# Fitting a minibinder to a HEAT repeat surface

This site poses a problem of mixed chemistry. Its helices present aromatic and aliphatic side chains, with acids and arginines close by, so a binder has to cover greasy surface without stranding charges away from water. The target is a HEAT repeat domain-containing protein from Streptomycetaceae, possibly just one domain of it, and the binder has 94 residues. Every structure and binding effect here is computed; none is measured.

Target: MPWRCIEAAGEPGDPDTLRAALHWFGLRRRGPLERLTPLAAHPDPTVRRELVRAVQGWSTPGVADLLDGLAADPHPDVREAVADVRAL

Starting binder: MMSLAEIIKALIFTVEVLKDKPESTEEVEELVKEAKKTEDDEKAADLILEIIEKVKEILKKIMKEKGKNDSLLLEALEDQEEEAEEIKEELKKK

Folding the sequences together gives this model.
């Protein structure tokens, strides 16, 4: 993982391992939302997109607000992911 | 709630992520191949637990070198290890 992401946004985390963790939490249909919510500010849009996919269908309080914010994400792929999960 | 097959697929994904890192994944890759072939649920559960343990060992070594920005994946794997133990115990009751 290139260190460029760490320099630009402090310590945002490695996108590859974050996507893997989000994949697991999505498959389990639950996870530590308090620790996942800050990933909505991750500089890599693929992490933000995976966050949307991970929390799809969760009944945990706060998920709706998280998705509302991501619906306004500057990256079109993230906005599309929100629209996709809401169409279901 | 994950089936053994779903767990194996997610482990394959996790191992693929680790192949790009400096730690060797050769041993874990062989265990995954065996798990994919296994039709015995008890053996599959045993293999899954062994795979998770070894993936956690690899991840912990990577975390020592890069800090702790991978802690979410370790947490996810620890959660899955607990569920796999529950599945194994249920299989023994049958």
């Amino acid at each position: 993982m290139p260190w460029r992401c760490i320099e630009a946004a402090g310590e945002p985390g490695d996108p590859d391992t974050l996507r893997a963790a989000l994949h697991w939490f999505g498959l389990r249909r639950r996870g530590p939302l308090e620790r996942l919510t800050p990933l909505a500010a991750h500089p890599d849009p693929t992490v933000r997109r995976e966050l949307v996919r991970a929390v799809q269908g969760w009944s945990t309080p706060g998920v709706a607000d998280l998705l509302d914010g991501l619906a306004a994400d500057p990256h079109p792929d993230v906005r599309e992911a929100v629209a996709d999960v809401r169409a279901l | 709630m994950m089936s053994l097959a779903e767990i194996i697929k997610a482990l394959i994904f996790t191992v693929e992520v680790l192949k790009d890192k400096p730690e060797s994944t050769e041993e874990v890759e062989e265990l995954v191949k065996e798990a994919k072939k296994t039709e015995d649920d008890e053996k599959a559960a045993d293999l899954i637990l062994e795979i998770i343990e070894k993936v956690k060992e690899i991840l912990k070594k990577i975390m020592k070198e890069k800090g702790k920005n991978d802690s979410l994946l370790l947490e996810a794997l620890e959660d899955q290890e607990e569920e796999a133990e529950e599945i194994k115990e249920e299989l023994k009751k049958k």

Each round makes its swaps in the incumbent, the best design so far, and is judged against it. Residues belong to the binder unless marked as the target's.

## Helix 4 and the target's arginines

Problem: Is D70→Q + S71→E + E83→W predicted to strengthen or weaken the complex?

Solution: It weakens it greatly. In the starting design, D70 and S71 hydrogen-bond to target T17 and R35 respectively, while E83 forms a salt bridge with target R28. Tryptophan cannot supply that charge, but the variant has no reliable pose, and any of the swaps could be responsible.

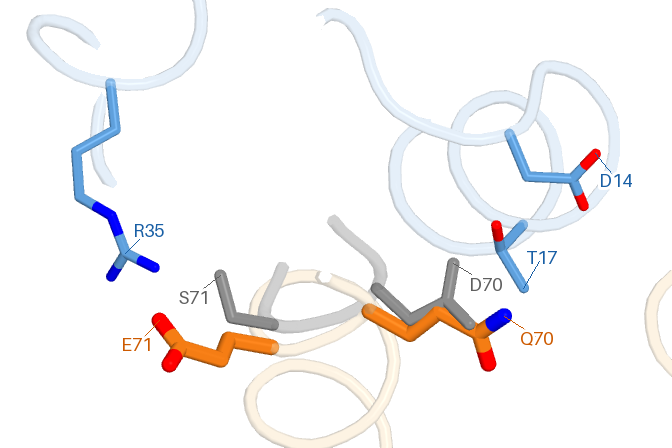
D70→Q and S71→E near target D14, T17 and R35, with old side chains gray, new ones orange and target residues blue. In every panel, a dashed line is a polar contact in that particular model; only those that persist from model to model count as bonds in the text.

Problem: Say whether Q80→R is expected to hurt or help binding.

Solution: It hurts. Q80 lies against target W24 and hydrogen-bonds to target R28. Arginine would put a positive charge beside another, a plausible cause, although the variant's placement is uncertain.

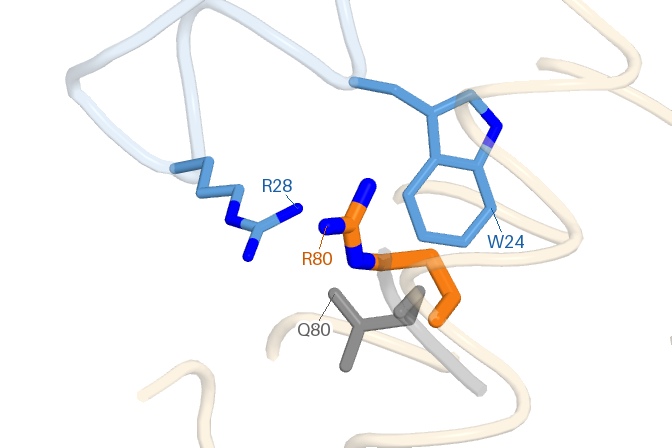
Q80→R with target W24 and R28.

Problem: Is predicted binding preserved in the K66→R + L72→Q + L73→H variant?

Solution: No, it is sharply reduced. K66 has no steady contact, but L72 packs against target F25, R35 and L36, and L73 against target T17, A20 and A21. Polar replacements probably suit this largely nonpolar patch poorly, though no dependable pose emerges to confirm it.

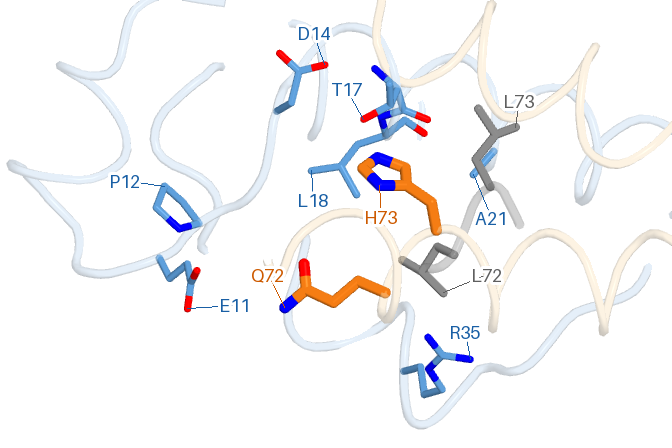
L72→Q and L73→H, laid onto the incumbent's pose, near target T17, L18, A21 and R35.

Problem: How is modelled binding affected by M2→L + T14→I + E83→D?

Solution: It isn't, really, so the incumbent stays. L2 keeps methionine's contacts with target W24 and L27 and adds target R28, to which D83 remains salt-bridged and D79 now bridges too. Against that, I14 cannot make threonine's hydrogen bond to target W24, L11 and L77 leave that ring, and Q80 loses its hydrogen bond. Gains and losses appear to cancel.

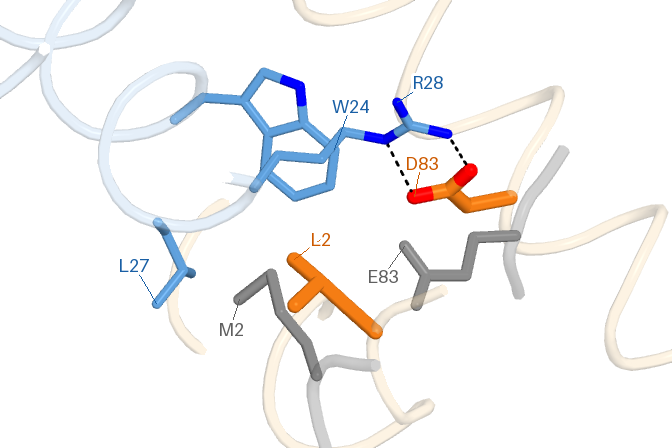
M2→L and E83→D with target W24, L27 and R28.

## Around the target's aromatic side chains

Problem: How is the A10→L + K66→R + A76→H variant predicted to fare against the incumbent?

Solution: It fares far worse. A10, on helix 1, and A76, on helix 4, both touch target W24, and A76 also meets target F25. Alanines that reach the target leave little room, so the larger replacements may crowd the rings. Without a trustworthy pose, that remains an inference.

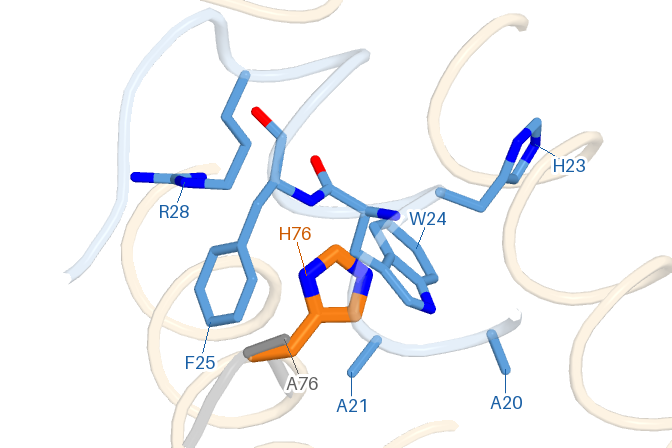
A76→H, laid onto the incumbent's pose, near target A21, W24 and F25.

Problem: Does F13→M + K66→M + L72→Q strengthen or weaken the modelled complex?

Solution: It weakens it, and the pose becomes uncertain. F13 rests on target A20 and H23, while K66 has no lasting partner. Both methionines are nonpolar, but glutamine again puts an amide in the greasy seat of L72. That makes it a suspect, though it is not tested alone.

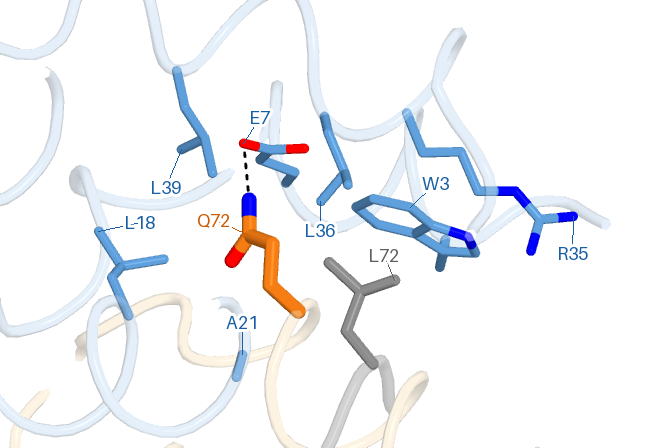
L72→Q near target L18, A21, R35 and L36.

Problem: Say whether A10→Y + V17→D + S71→Y should hurt or help binding in the prediction.

Solution: It hurts badly, leaving no convincing pose. V17 touches target D16 and T17, so aspartate there would set acid against acid. The tyrosines add considerable bulk where small residues meet target W24 and R35. Either repulsion or crowding could be at work.

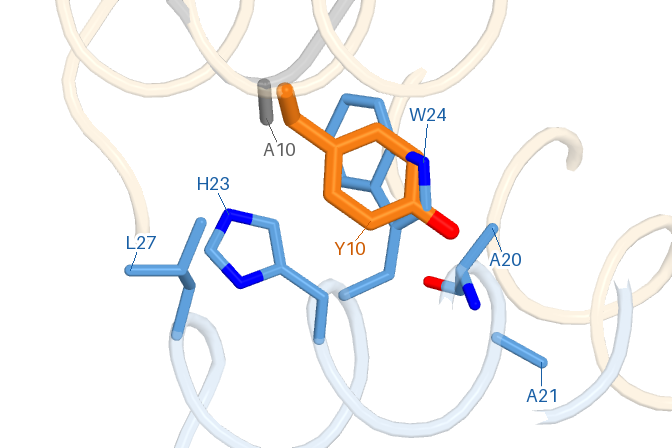
A10→Y, laid onto the incumbent's pose, near target H23, W24 and L27.

Problem: Is computed binding preserved with I7→F + L72→A + L73→F?

Solution: No, it falls steeply, and the binder cannot be placed with confidence. I7 only grazes target W24, whereas both leucines are well engaged. Alanine may leave a hollow at 72, and phenylalanine may overfill the space at 73. Nonpolar character alone seems insufficient without a matching shape.

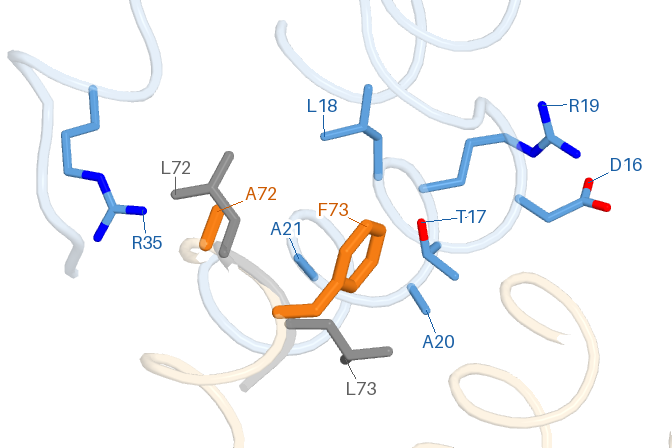
L73→F and L72→A, laid onto the incumbent's pose, near target T17, L18, A20 and A21.

## Helix 1 and the approach to helix 4

Problem: How is predicted binding affected by V17→A?

Solution: Positively, and this variant becomes the incumbent. Valine touches target D16 and T17; alanine keeps only the first contact. This lone swap shows that more contact is not always better. A methyl group may simply fit more easily beside a carboxylate than branched valine does.

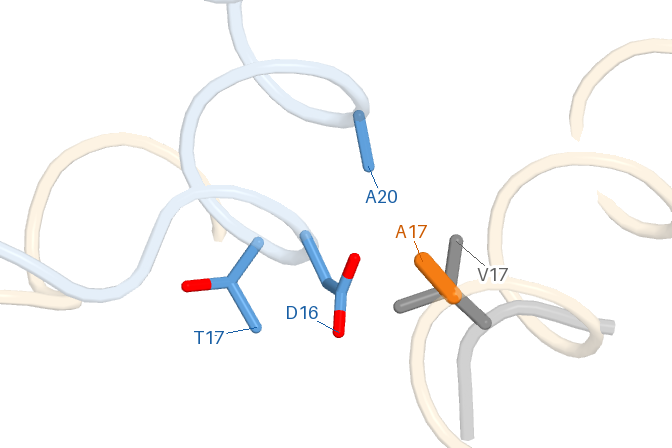
V17→A with target D16, T17 and A20.

Problem: How does A10→V + F13→K + E75→I fare in the modelling?

Solution: It fares better, and all three swaps carry forward. V10 stays on target W24, and K13 keeps phenylalanine's contacts with target A20 and H23. I75 trades a salt bridge with target R35 for packing on target F25. I7, A17 and L72 pick up target W24, T17 and L39 respectively, while L11 and T14 lose their hold on target W24 and K21 its bridge to target D16. Improved packing may outweigh the lost polar bonds, but no one swap can claim the credit.

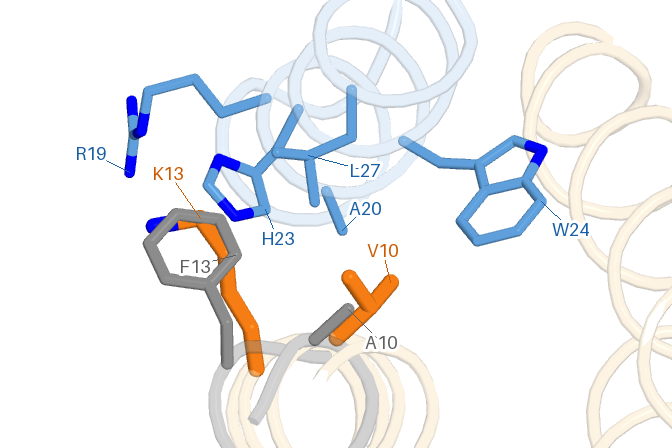
F13→K and A10→V near target A20, H23 and W24.

Problem: Is K68→E + D70→L + L72→I expected to strengthen or weaken the complex?

Solution: It strengthens it, giving a new incumbent. D70 has no steady contact by now, and leucine in this loop position packs on target T17. I72 keeps target L18 and L39 but releases target R35 and L36, and I75 leaves target F25. E68, replacing an unengaged lysine, sits near the like charge of target D14. The new packing at 70 is a plausible benefit, though the contacts explain the gain only partly.

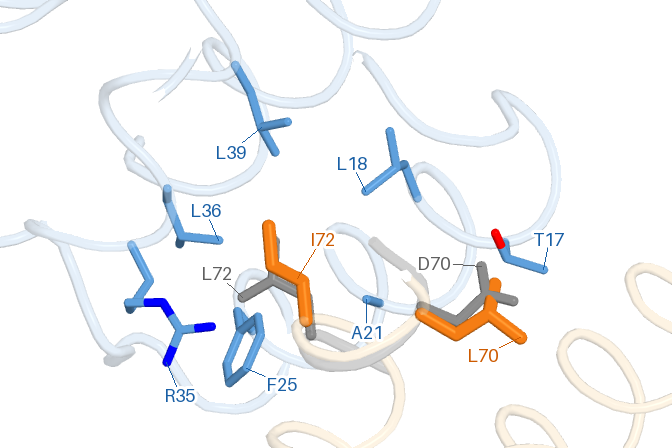
L72→I and D70→L near target T17, L18, L36 and L39.

Problem: Say whether A17→Q + A76→V + E83→I hurts or helps modelled binding.

Solution: It hurts severely. Q17 merely brushes the target, and K13 comes away from target A20 and H23. V76 touches the same target A21, W24 and F25 as alanine, while I83 keeps its packing but forfeits the salt bridge to target R28. A few contacts appear elsewhere, but the extra bulk at 17 and 76 may be unseating helix 1.

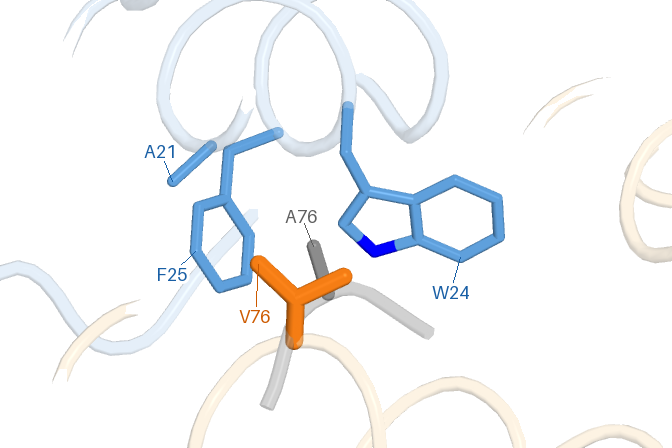
A76→V with target A21, W24 and F25.

Problem: Is predicted binding preserved in the K9→E + K13→L + E83→Q variant?

Solution: It is preserved and improved, so this variant takes over. E9 hydrogen-bonds to target H23, where lysine had no steady contact. L13 keeps target H23 but not target A20. Q83 still lies on target W24 and R28 without the salt bridge, which is therefore dispensable here. M2 gains target R28, and D79 loses a bridge to target R30. The new hydrogen bond may contribute, but it is not isolated.

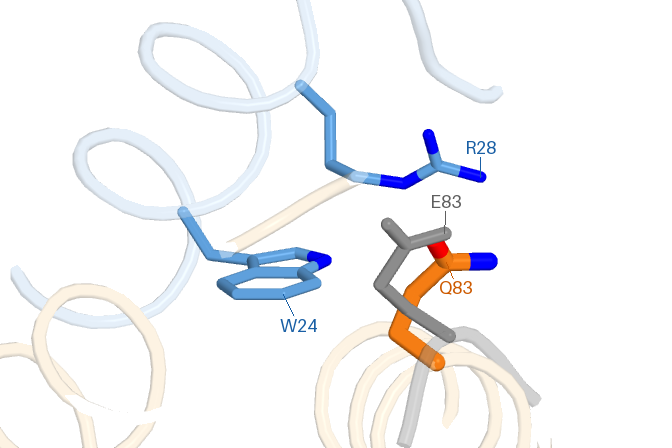
E83→Q with target W24 and R28.

## The rim of the interface

Problem: How is computed binding affected by M2→V + D20→N + E30→R?

Solution: Hardly at all, and the swaps are not kept. V2 retains target W24, L27 and R28. N20 removes a like charge near target D16 but makes only glancing contact, and position 30, on helix 2, stays unengaged. Relieving that repulsion brings no evident reward.

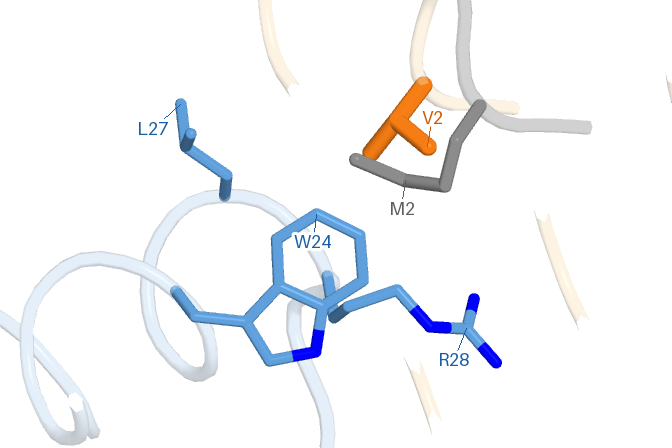
M2→V with target W24, L27 and R28.

Problem: How is I12→T + V15→I + D20→N predicted to fare against the incumbent?

Solution: About equally, so the incumbent stands. Positions 12 and 15 have no steady target contact before or after, and N20 again just skims target D14 and D16. Perhaps water already screens these exposed charges.

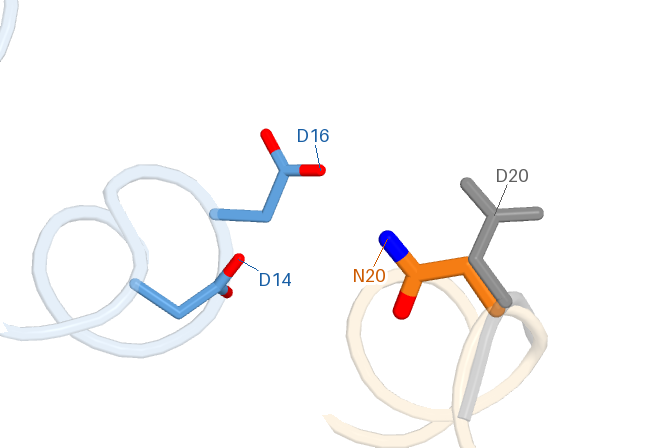
D20→N with target D14 and D16.

Problem: Does M2→V + E6→D + I7→F strengthen or weaken the predicted complex?

Solution: It does neither, and nothing carries forward. V2 lets go of target L27, while D6 packs against it where glutamate barely reached. F7 lies on target W24, as isoleucine does. The contacts are mostly redistributed.

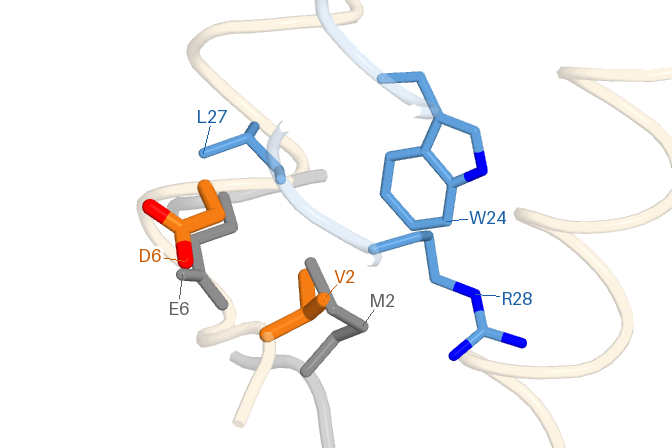
M2→V and E6→D with target W24, L27 and R28.

Problem: Say whether I7→F alone is expected to hurt or help binding.

Solution: It hurts. Both side chains pack on target W24, so the contacts do not explain the loss. The swaps at 2 and 6 may have offset its cost in the previous round, a reminder that a neutral combination can hide an unfavorable member.

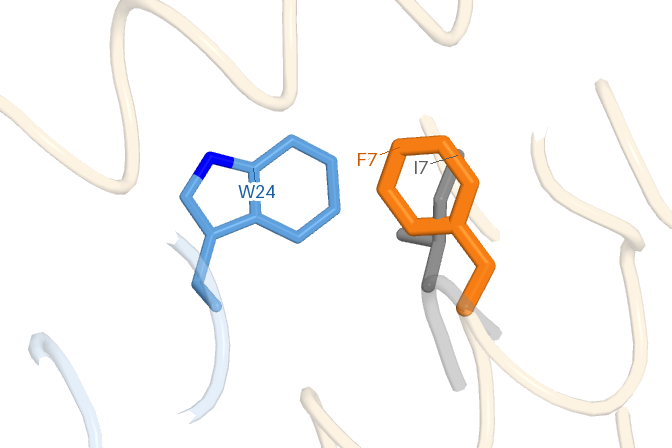
I7→F with target W24.

Problem: Is modelled binding preserved with K21→R + S71→N + A76→G?

Solution: No, it is greatly reduced, with no credible pose. K21 forms a salt bridge with target D14, which arginine could in principle keep, and S71 scarcely meets target R35. Glycine removes the methyl that sits against target A21, W24 and F25, and it also tends to loosen helices. It is a likely culprit, though unproven.

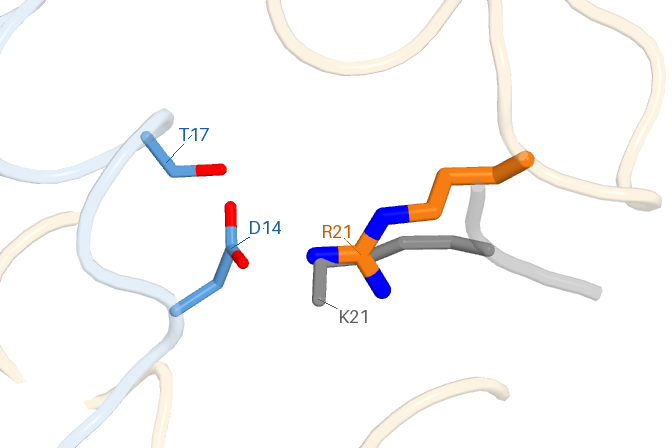
K21→R with target D14 and T17.

## What this target wants

The best design overall comes from the K9→E + K13→L + E83→Q round and inherits V17→A, A10→V, E75→I, K68→E, D70→L and L72→I. It is predicted to bind far better than the start, with a confidently modelled interface.

Final binder: MMSLAEIIEVLILTVEALKDKPESTEEVEELVKEAKKTEDDEKAADLILEIIEKVKEILKKIMKEKGENLSILLIALEDQEEQAEEIKEELKKK

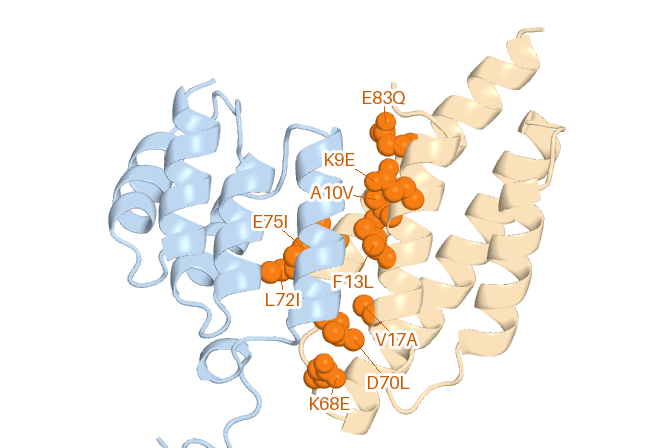
The final complex, with the target pale blue, the binder pale orange and side chains that differ from the start as orange spheres.

The predictions favor surrounding target W24 with M2, I7, V10 and A76, flanked by polar D79, Q80 and Q83. D79 also hydrogen-bonds to that ring and pairs with target R28. They favor medium aliphatic side chains at 70, 72 and 73, covering target T17, L18, A21, L36 and L39, and alanine at 17, opposite target D16. At the edges, E9 and L13 meet target H23, and K21 pairs with target D14.

The single swaps argue against arginine at 80 and phenylalanine at 7. The combined swaps suggest, less firmly, avoiding polar or undersized residues at 72, rings at 73, anything larger than valine at 10, and acidic or long side chains at 17. Every variant that changes A76 or S71, or makes 83 hydrophobic, also fares far worse. Overall, the predictions favor closely fitted, modest side chains over added bulk.